Interface mutations in a minibinder designed against an Rrf2 family regulator

The target is an Rrf2 family transcriptional regulator from Spirochaetota, possibly a single domain of it.

Target sequence: MFSVSARTQYAIRAMSCLATRQDRSATSAELAQAESIPPKYLEGIMSNLTARGLIESERGKNGGYRMAKDPAAITMLEIVEAVDGKIKPVTCVDAAGACALGGNCHPRKFWVGLKQTIDAYLAESTLKDVSEG

Starting binder sequence: SDGNIDEAVNFFASLYSIPGNKKKFKKQVKKILKKVVKDAKKNGDDVKFHKRMAKKVWKKFKKKVKKMEKQQ

All structures and outcomes here are computational predictions, and none has been tested by experiment.

The first round combines G3E, I18V and P19M in the binder and comes out ahead of the starting design in the prediction. In helix 1, I18 meets only the target's I12, whereas V18 lies against Q9, I12 and R13. In the following loop, P19 merely grazes target V130, but M19 packs against it, and the neighboring binder residue G20 gains a backbone hydrogen bond to V130. Removing the proline may let the loop settle closer. Position 3 makes no lasting contact in either form. No single mutation can be credited, and all three pass into the parent, the design on which further mutations are made.

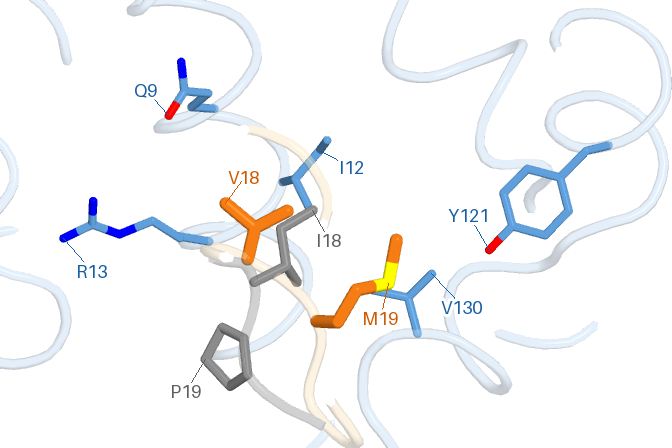
I18V and P19M with target Q9, I12, R13, Y121 and V130, showing old side chains in gray, new ones in orange and target residues in blue. Dashes in these pictures mark polar contacts in a single prediction; only those that persist from model to model count as bonds in the text.

The loop mutation D45G is predicted to be harmless but brings no gain, so the parent stands. Glycine gives up the salt bridge between D45 and target K109, and the binder's E7 also loses contact with target F2. The charge pair seems to contribute little, as is common for salt bridges exposed to water.

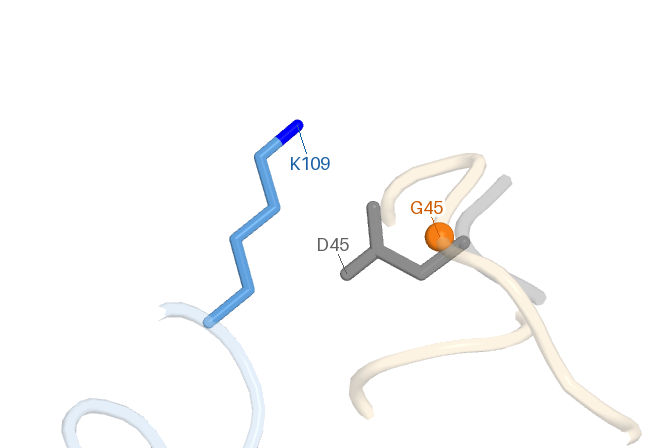
D45G with target K109.

Together, I5V, E7Q and L15M in helix 1 are level with the parent by the score and are not kept. V5 rests on target W111 as I5 does. Q7 stays against target F2 but lacks the hydrogen bond from E7 to the backbone of M1, while M15 keeps the leucine's contact with target V4 and also reaches I12. These conservative mutations may each matter little, or small effects may cancel.

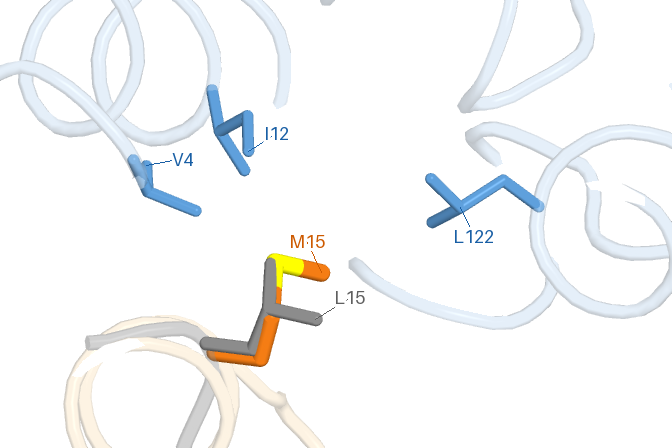
L15M with target V4, I12 and L122.

V57I, in helix 3, makes no appreciable difference in the prediction, and valine stays. Both side chains lie against the target's aromatic pair F110 and W111, so the extra carbon finds no new partner. Elsewhere, binder F11 picks up target I87, while binder V36 loses target G113.

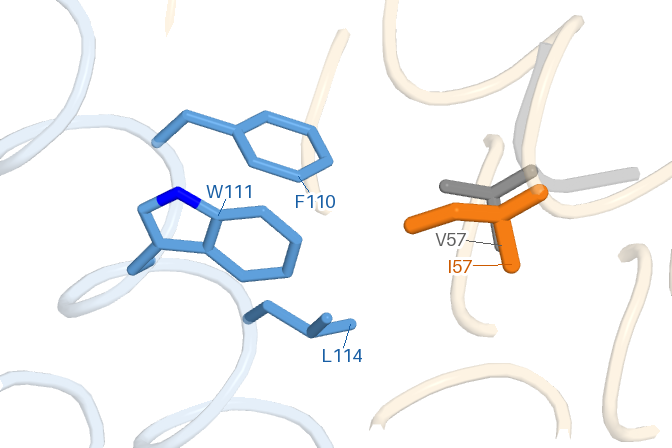
V57I beside target F110, W111 and L114.

The next round introduces S14D in helix 1, which is superior by the score and joins the parent. The serine sits against target V4 and Q9 and forms a hydrogen bond with Q9. The aspartate keeps both neighbors but not the bond, so the contacts do not explain the gain. A negative charge might suit a region that includes target R13, although no salt bridge appears.

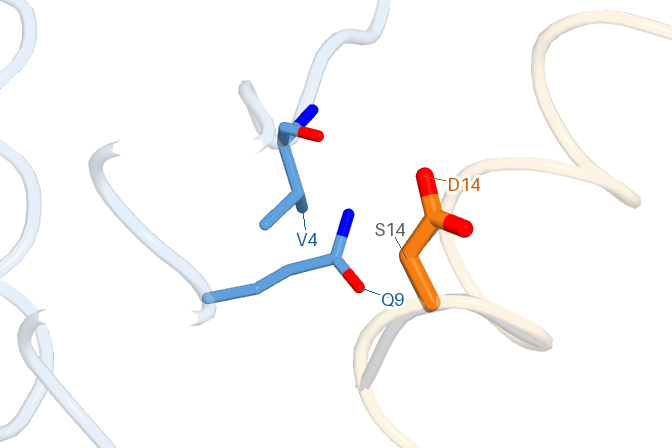
S14D with target V4 and Q9.

N4K, near the start of helix 1, comes out ahead in the prediction and is carried forward. Asparagine and lysine both contact target W111, and binder V57 now registers a contact with that tryptophan too. Lysine offers a longer aliphatic stem and a positive charge, either of which could suit an indole ring, but the contacts do not establish the cause.

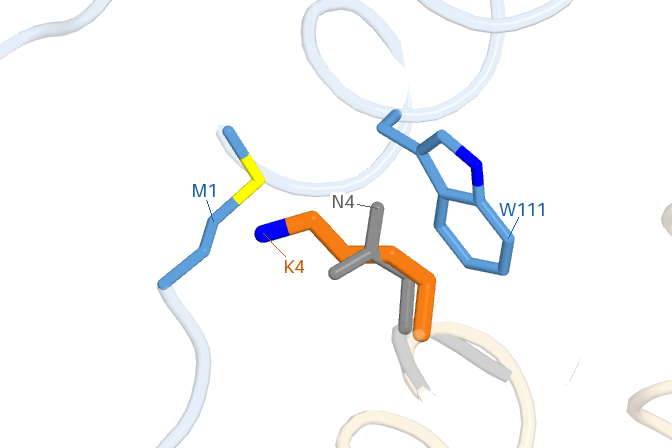
N4K with target M1 and W111.

At the same position, K4Q is predicted to be harmful, so lysine is retained. Glutamine remains against target W111 and even adds a hydrogen bond to it, but binder E7 parts from target F2 and binder V57 from W111. With both neutral amides behind lysine, its charge or reach appears to be worth more here than a hydrogen bond.

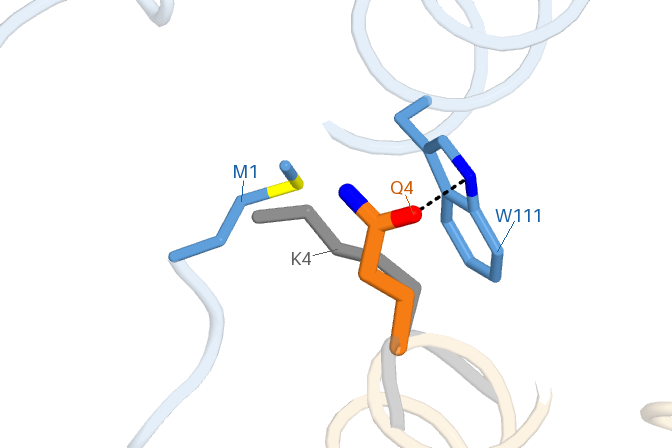
K4Q with target M1 and W111.

With A54V in helix 3, the design neither gains nor loses by the score, and the parent is unchanged. Valine touches target F110 just as alanine does. However, binder V57 loses target F110 and W111, and binder V36 loses G113, suggesting that added bulk here displaces neighboring contacts instead of extending the interface.

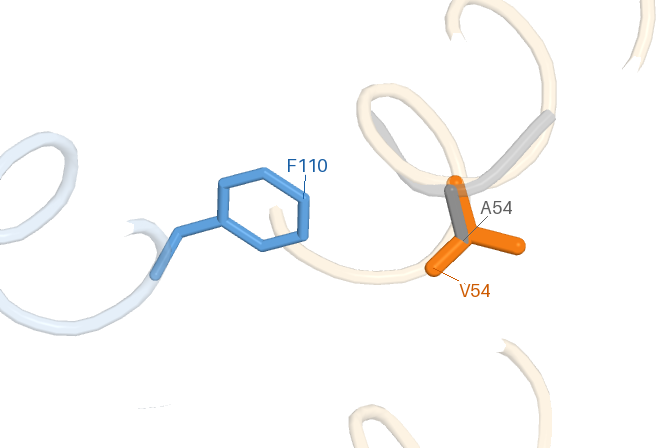
A54V beside target F110.

D39Y, in helix 2, is predicted to be neutral and is set aside. The aspartate only brushes target T117, and the much larger tyrosine does no more. The position probably lies too near the rim of the interface for this change of size and charge to count.

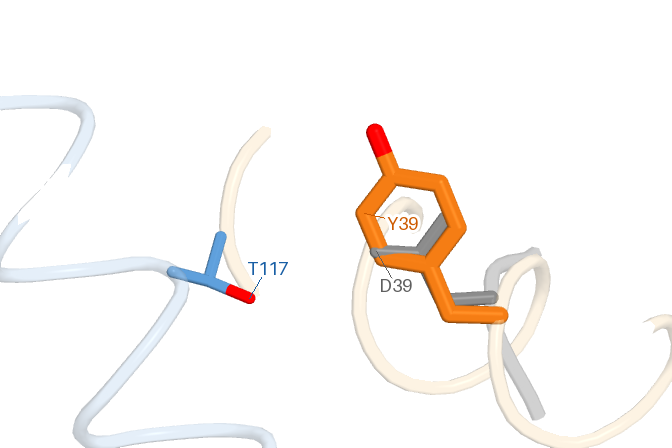
D39Y with target T117.

L15R, in helix 1, comes out far behind the parent in the prediction and is discarded. Leucine packs against target V4, whereas arginine makes only glancing contact with I12, M76, V80 and L122. All of these are hydrophobic, so the likely cost is a charge placed where nothing can compensate for it. The disturbance extends along the binder helix: although A8 gains target W111, E7 loses its hold on M1 and F2, and F11 loses S3.

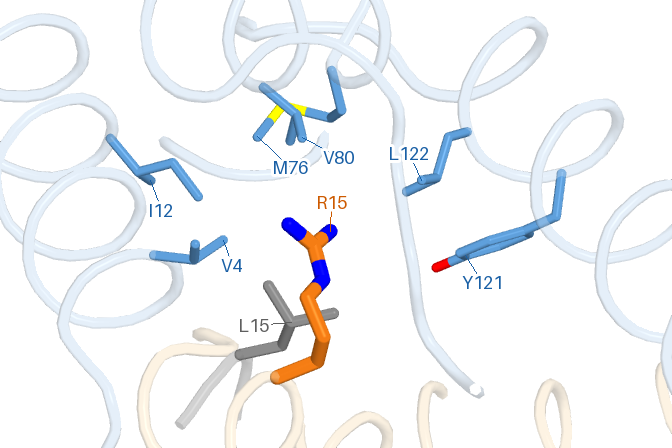
L15R among target V4, I12, M76, V80, Y121 and L122.

In the loop after helix 1, G20I ties with the parent by the score and is not adopted. Isoleucine preserves the backbone hydrogen bond to target V130 and adds packing against S16 and S131. Meanwhile, binder K24 loses both its hydrogen bond and its packing with target G133, which may offset the new contacts.

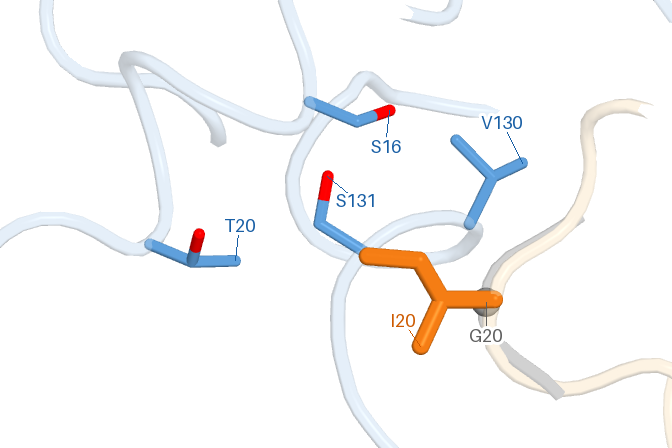
G20I with target S16, T20, V130 and S131.

The combination of G20L, N21I and F49V is predicted to be harmless, though not helpful, and the parent remains. In the loop, L20 meets target S16 and S131 but lacks the backbone bond to V130, and position 21 moves from target G133 to S131 and E132. Binder K24 likewise leaves G133, bonding instead to the backbones of D129 and E132. In helix 3, V49 gives up the phenylalanine's contacts with target H106 and P107, while binder H50 gains a hydrogen bond to the backbone of F110. The target's C-terminal end seems to accept several arrangements about equally.

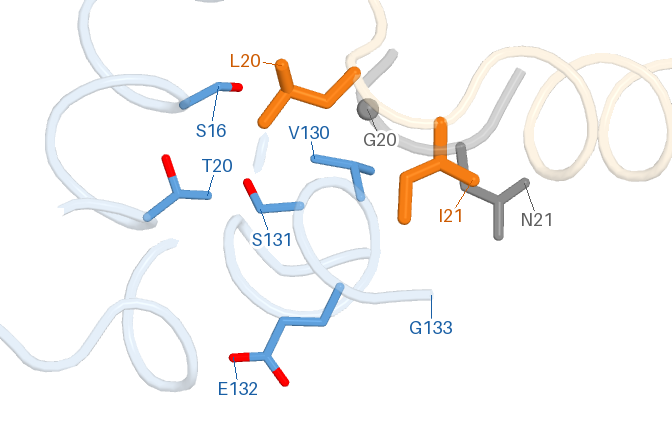
G20L and N21I with target S16, T20, V130, S131, E132 and G133.

K35Y, in helix 2, leaves the prediction essentially where it was and is not kept. Lysine and tyrosine each lean on target T117 alone, so the ring apparently offers nothing beyond what the lysine's stem already provides.

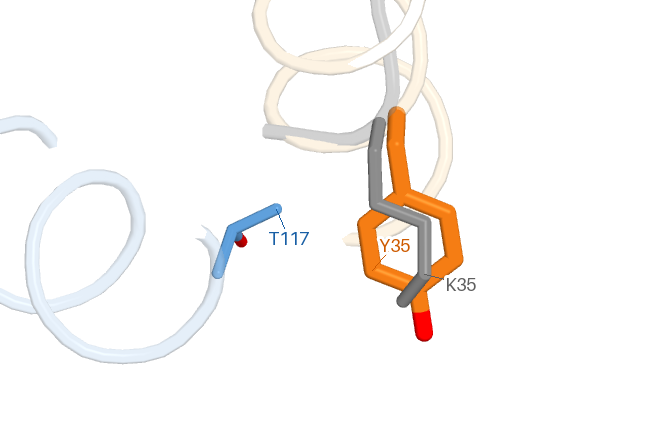
K35Y beside target T117.

A round combining K4F, A8V and D46I is inferior by the score, and none of the three is retained. In helix 1, F4 keeps target W111 and adds T91 and C92, while V8 keeps target F2 and adds W111 and L114. In the loop, I46 touches target H106 as the aspartate does. Against this extra hydrophobic packing, binder E7 loses its hydrogen bond to M1, K24 its packing with G133, and V36 its contact with G113. A penalty for removing K4 would agree with the earlier rounds, but crowding at position 8 or the lost charge at 46 could also contribute.

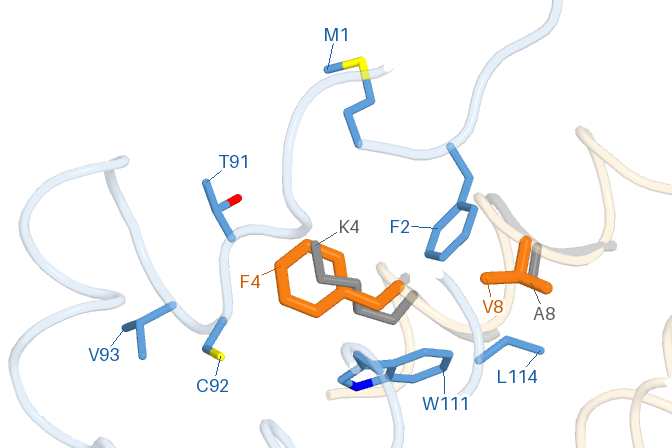
K4F and A8V with target M1, F2, T91, C92, V93, W111 and L114.

E7N, I32S and V36A are together predicted to be very harmful and are dropped. In helix 2, I32 lies against target T117 and Y121, whereas serine offers only a hydrogen bond to T117. V36 spans target F110, G113, L114 and T117, of which alanine keeps just F110. In helix 1, N7 loses the bond to target M1 and hardly reaches F2. Other binder residues shift as well: F12, L15 and L33 gain target F2, L122 and L114 respectively, but F11 leaves S3 and I118, and L15 leaves V4. Thinner hydrophobic cover over the target helix is a plausible cause, though it cannot be separated from the effect of E7N.

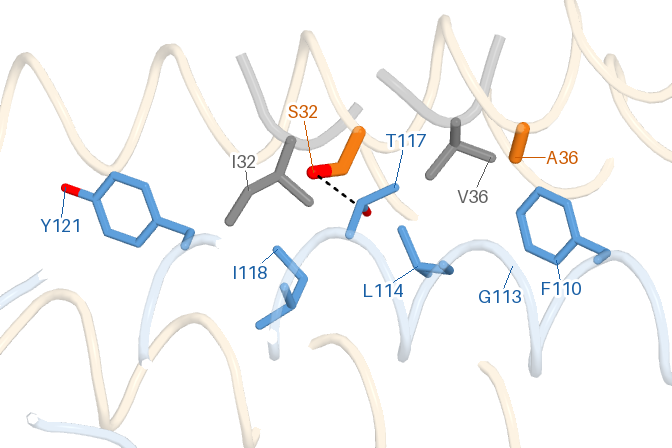
I32S and V36A with target F110, G113, L114, T117, I118 and Y121.

The design carrying F11I, D14P and F25M is far inferior to the parent by the score and does not replace it. In helix 1, F11 bridges target F2, S3, V4 and I118, while isoleucine reaches only F2 and I118. P14 still meets target V4 and Q9, but proline lacks the backbone amide hydrogen that a helix uses and may distort it. That would fit the loss of target F2 by binder E7 and A8, and of the bond from E7 to M1. In helix 2, M25 keeps the phenylalanine's contact with target Y121. The helix 1 mutations are the likelier causes, although neither is tested alone.

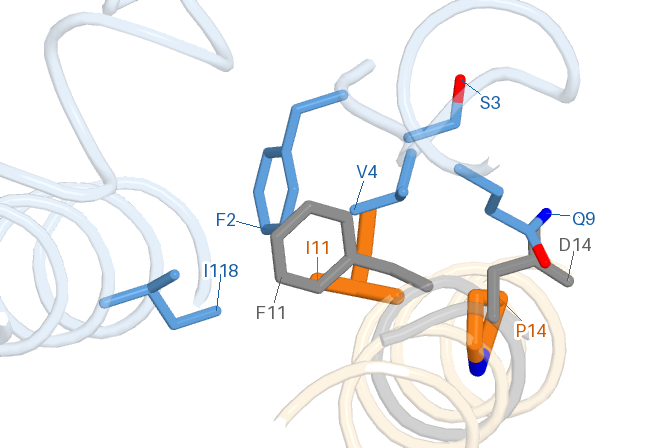
F11I and D14P with target F2, S3, V4, Q9 and I118.

F49N, in helix 3, comes out even with the parent in the prediction, and phenylalanine stays. Its ring rests on target H106 and P107, which asparagine only skims. As with the earlier round containing F49V, the result suggests that this contact is dispensable.

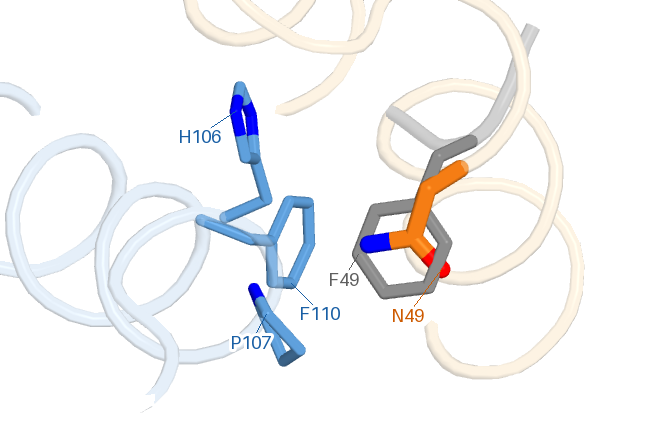
F49N with target H106, P107 and F110.

The best design overall is the parent established by N4K, which carries G3E, N4K, S14D, I18V and P19M. It is far superior to the starting design by the score, and its interface is predicted with confidence.

Final binder sequence: SDEKIDEAVNFFADLYSVMGNKKKFKKQVKKILKKVVKDAKKNGDDVKFHKRMAKKVWKKFKKKVKKMEKQQ

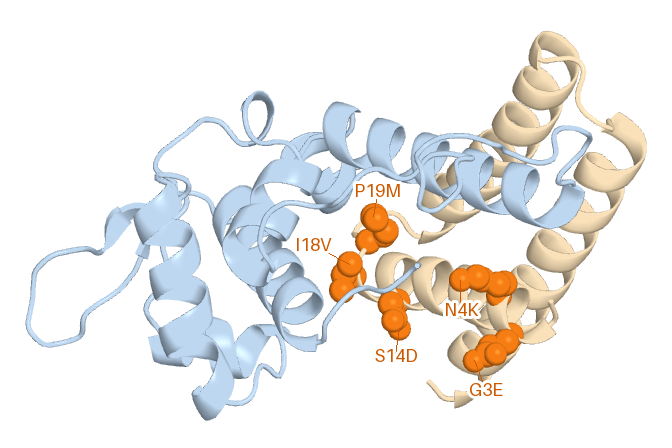
The final complex, with the target in pale blue, the binder in pale orange and side chains that differ from the start as orange spheres.

The predictions favor a binder that covers both the target's N-terminal segment and the largely hydrophobic helix face formed by F110, W111, L114, T117, I118 and Y121. Binder F11, L15, I32 and V36 appear to carry this interface, with F12 and M53 packing alongside but untested. The evidence is most direct at position 15, where leucine or methionine is accommodated and arginine is strongly disfavored. Combined mutations suggest keeping an aromatic ring at 11 and branched hydrophobic side chains at 32 and 36. Around this core, the predictions prefer lysine at 4 beside target W111, aspartate at 14 beside target V4 and Q9, and the set of E3, V18 and M19, in which the last two meet target I12 and V130 respectively.

The changes to avoid, on the same predictions, are a charge in the hydrophobic site at binder position 15 and, less certainly, smaller core side chains or a proline within helix 1. The mutations tried at binder positions 20, 21, 35, 39, 45, 49, 54 and 57 make little difference. Extra bulk or an extra hydrogen bond does not by itself improve predicted binding, and preserving the close hydrophobic fit of helices 1 and 2 appears to matter more.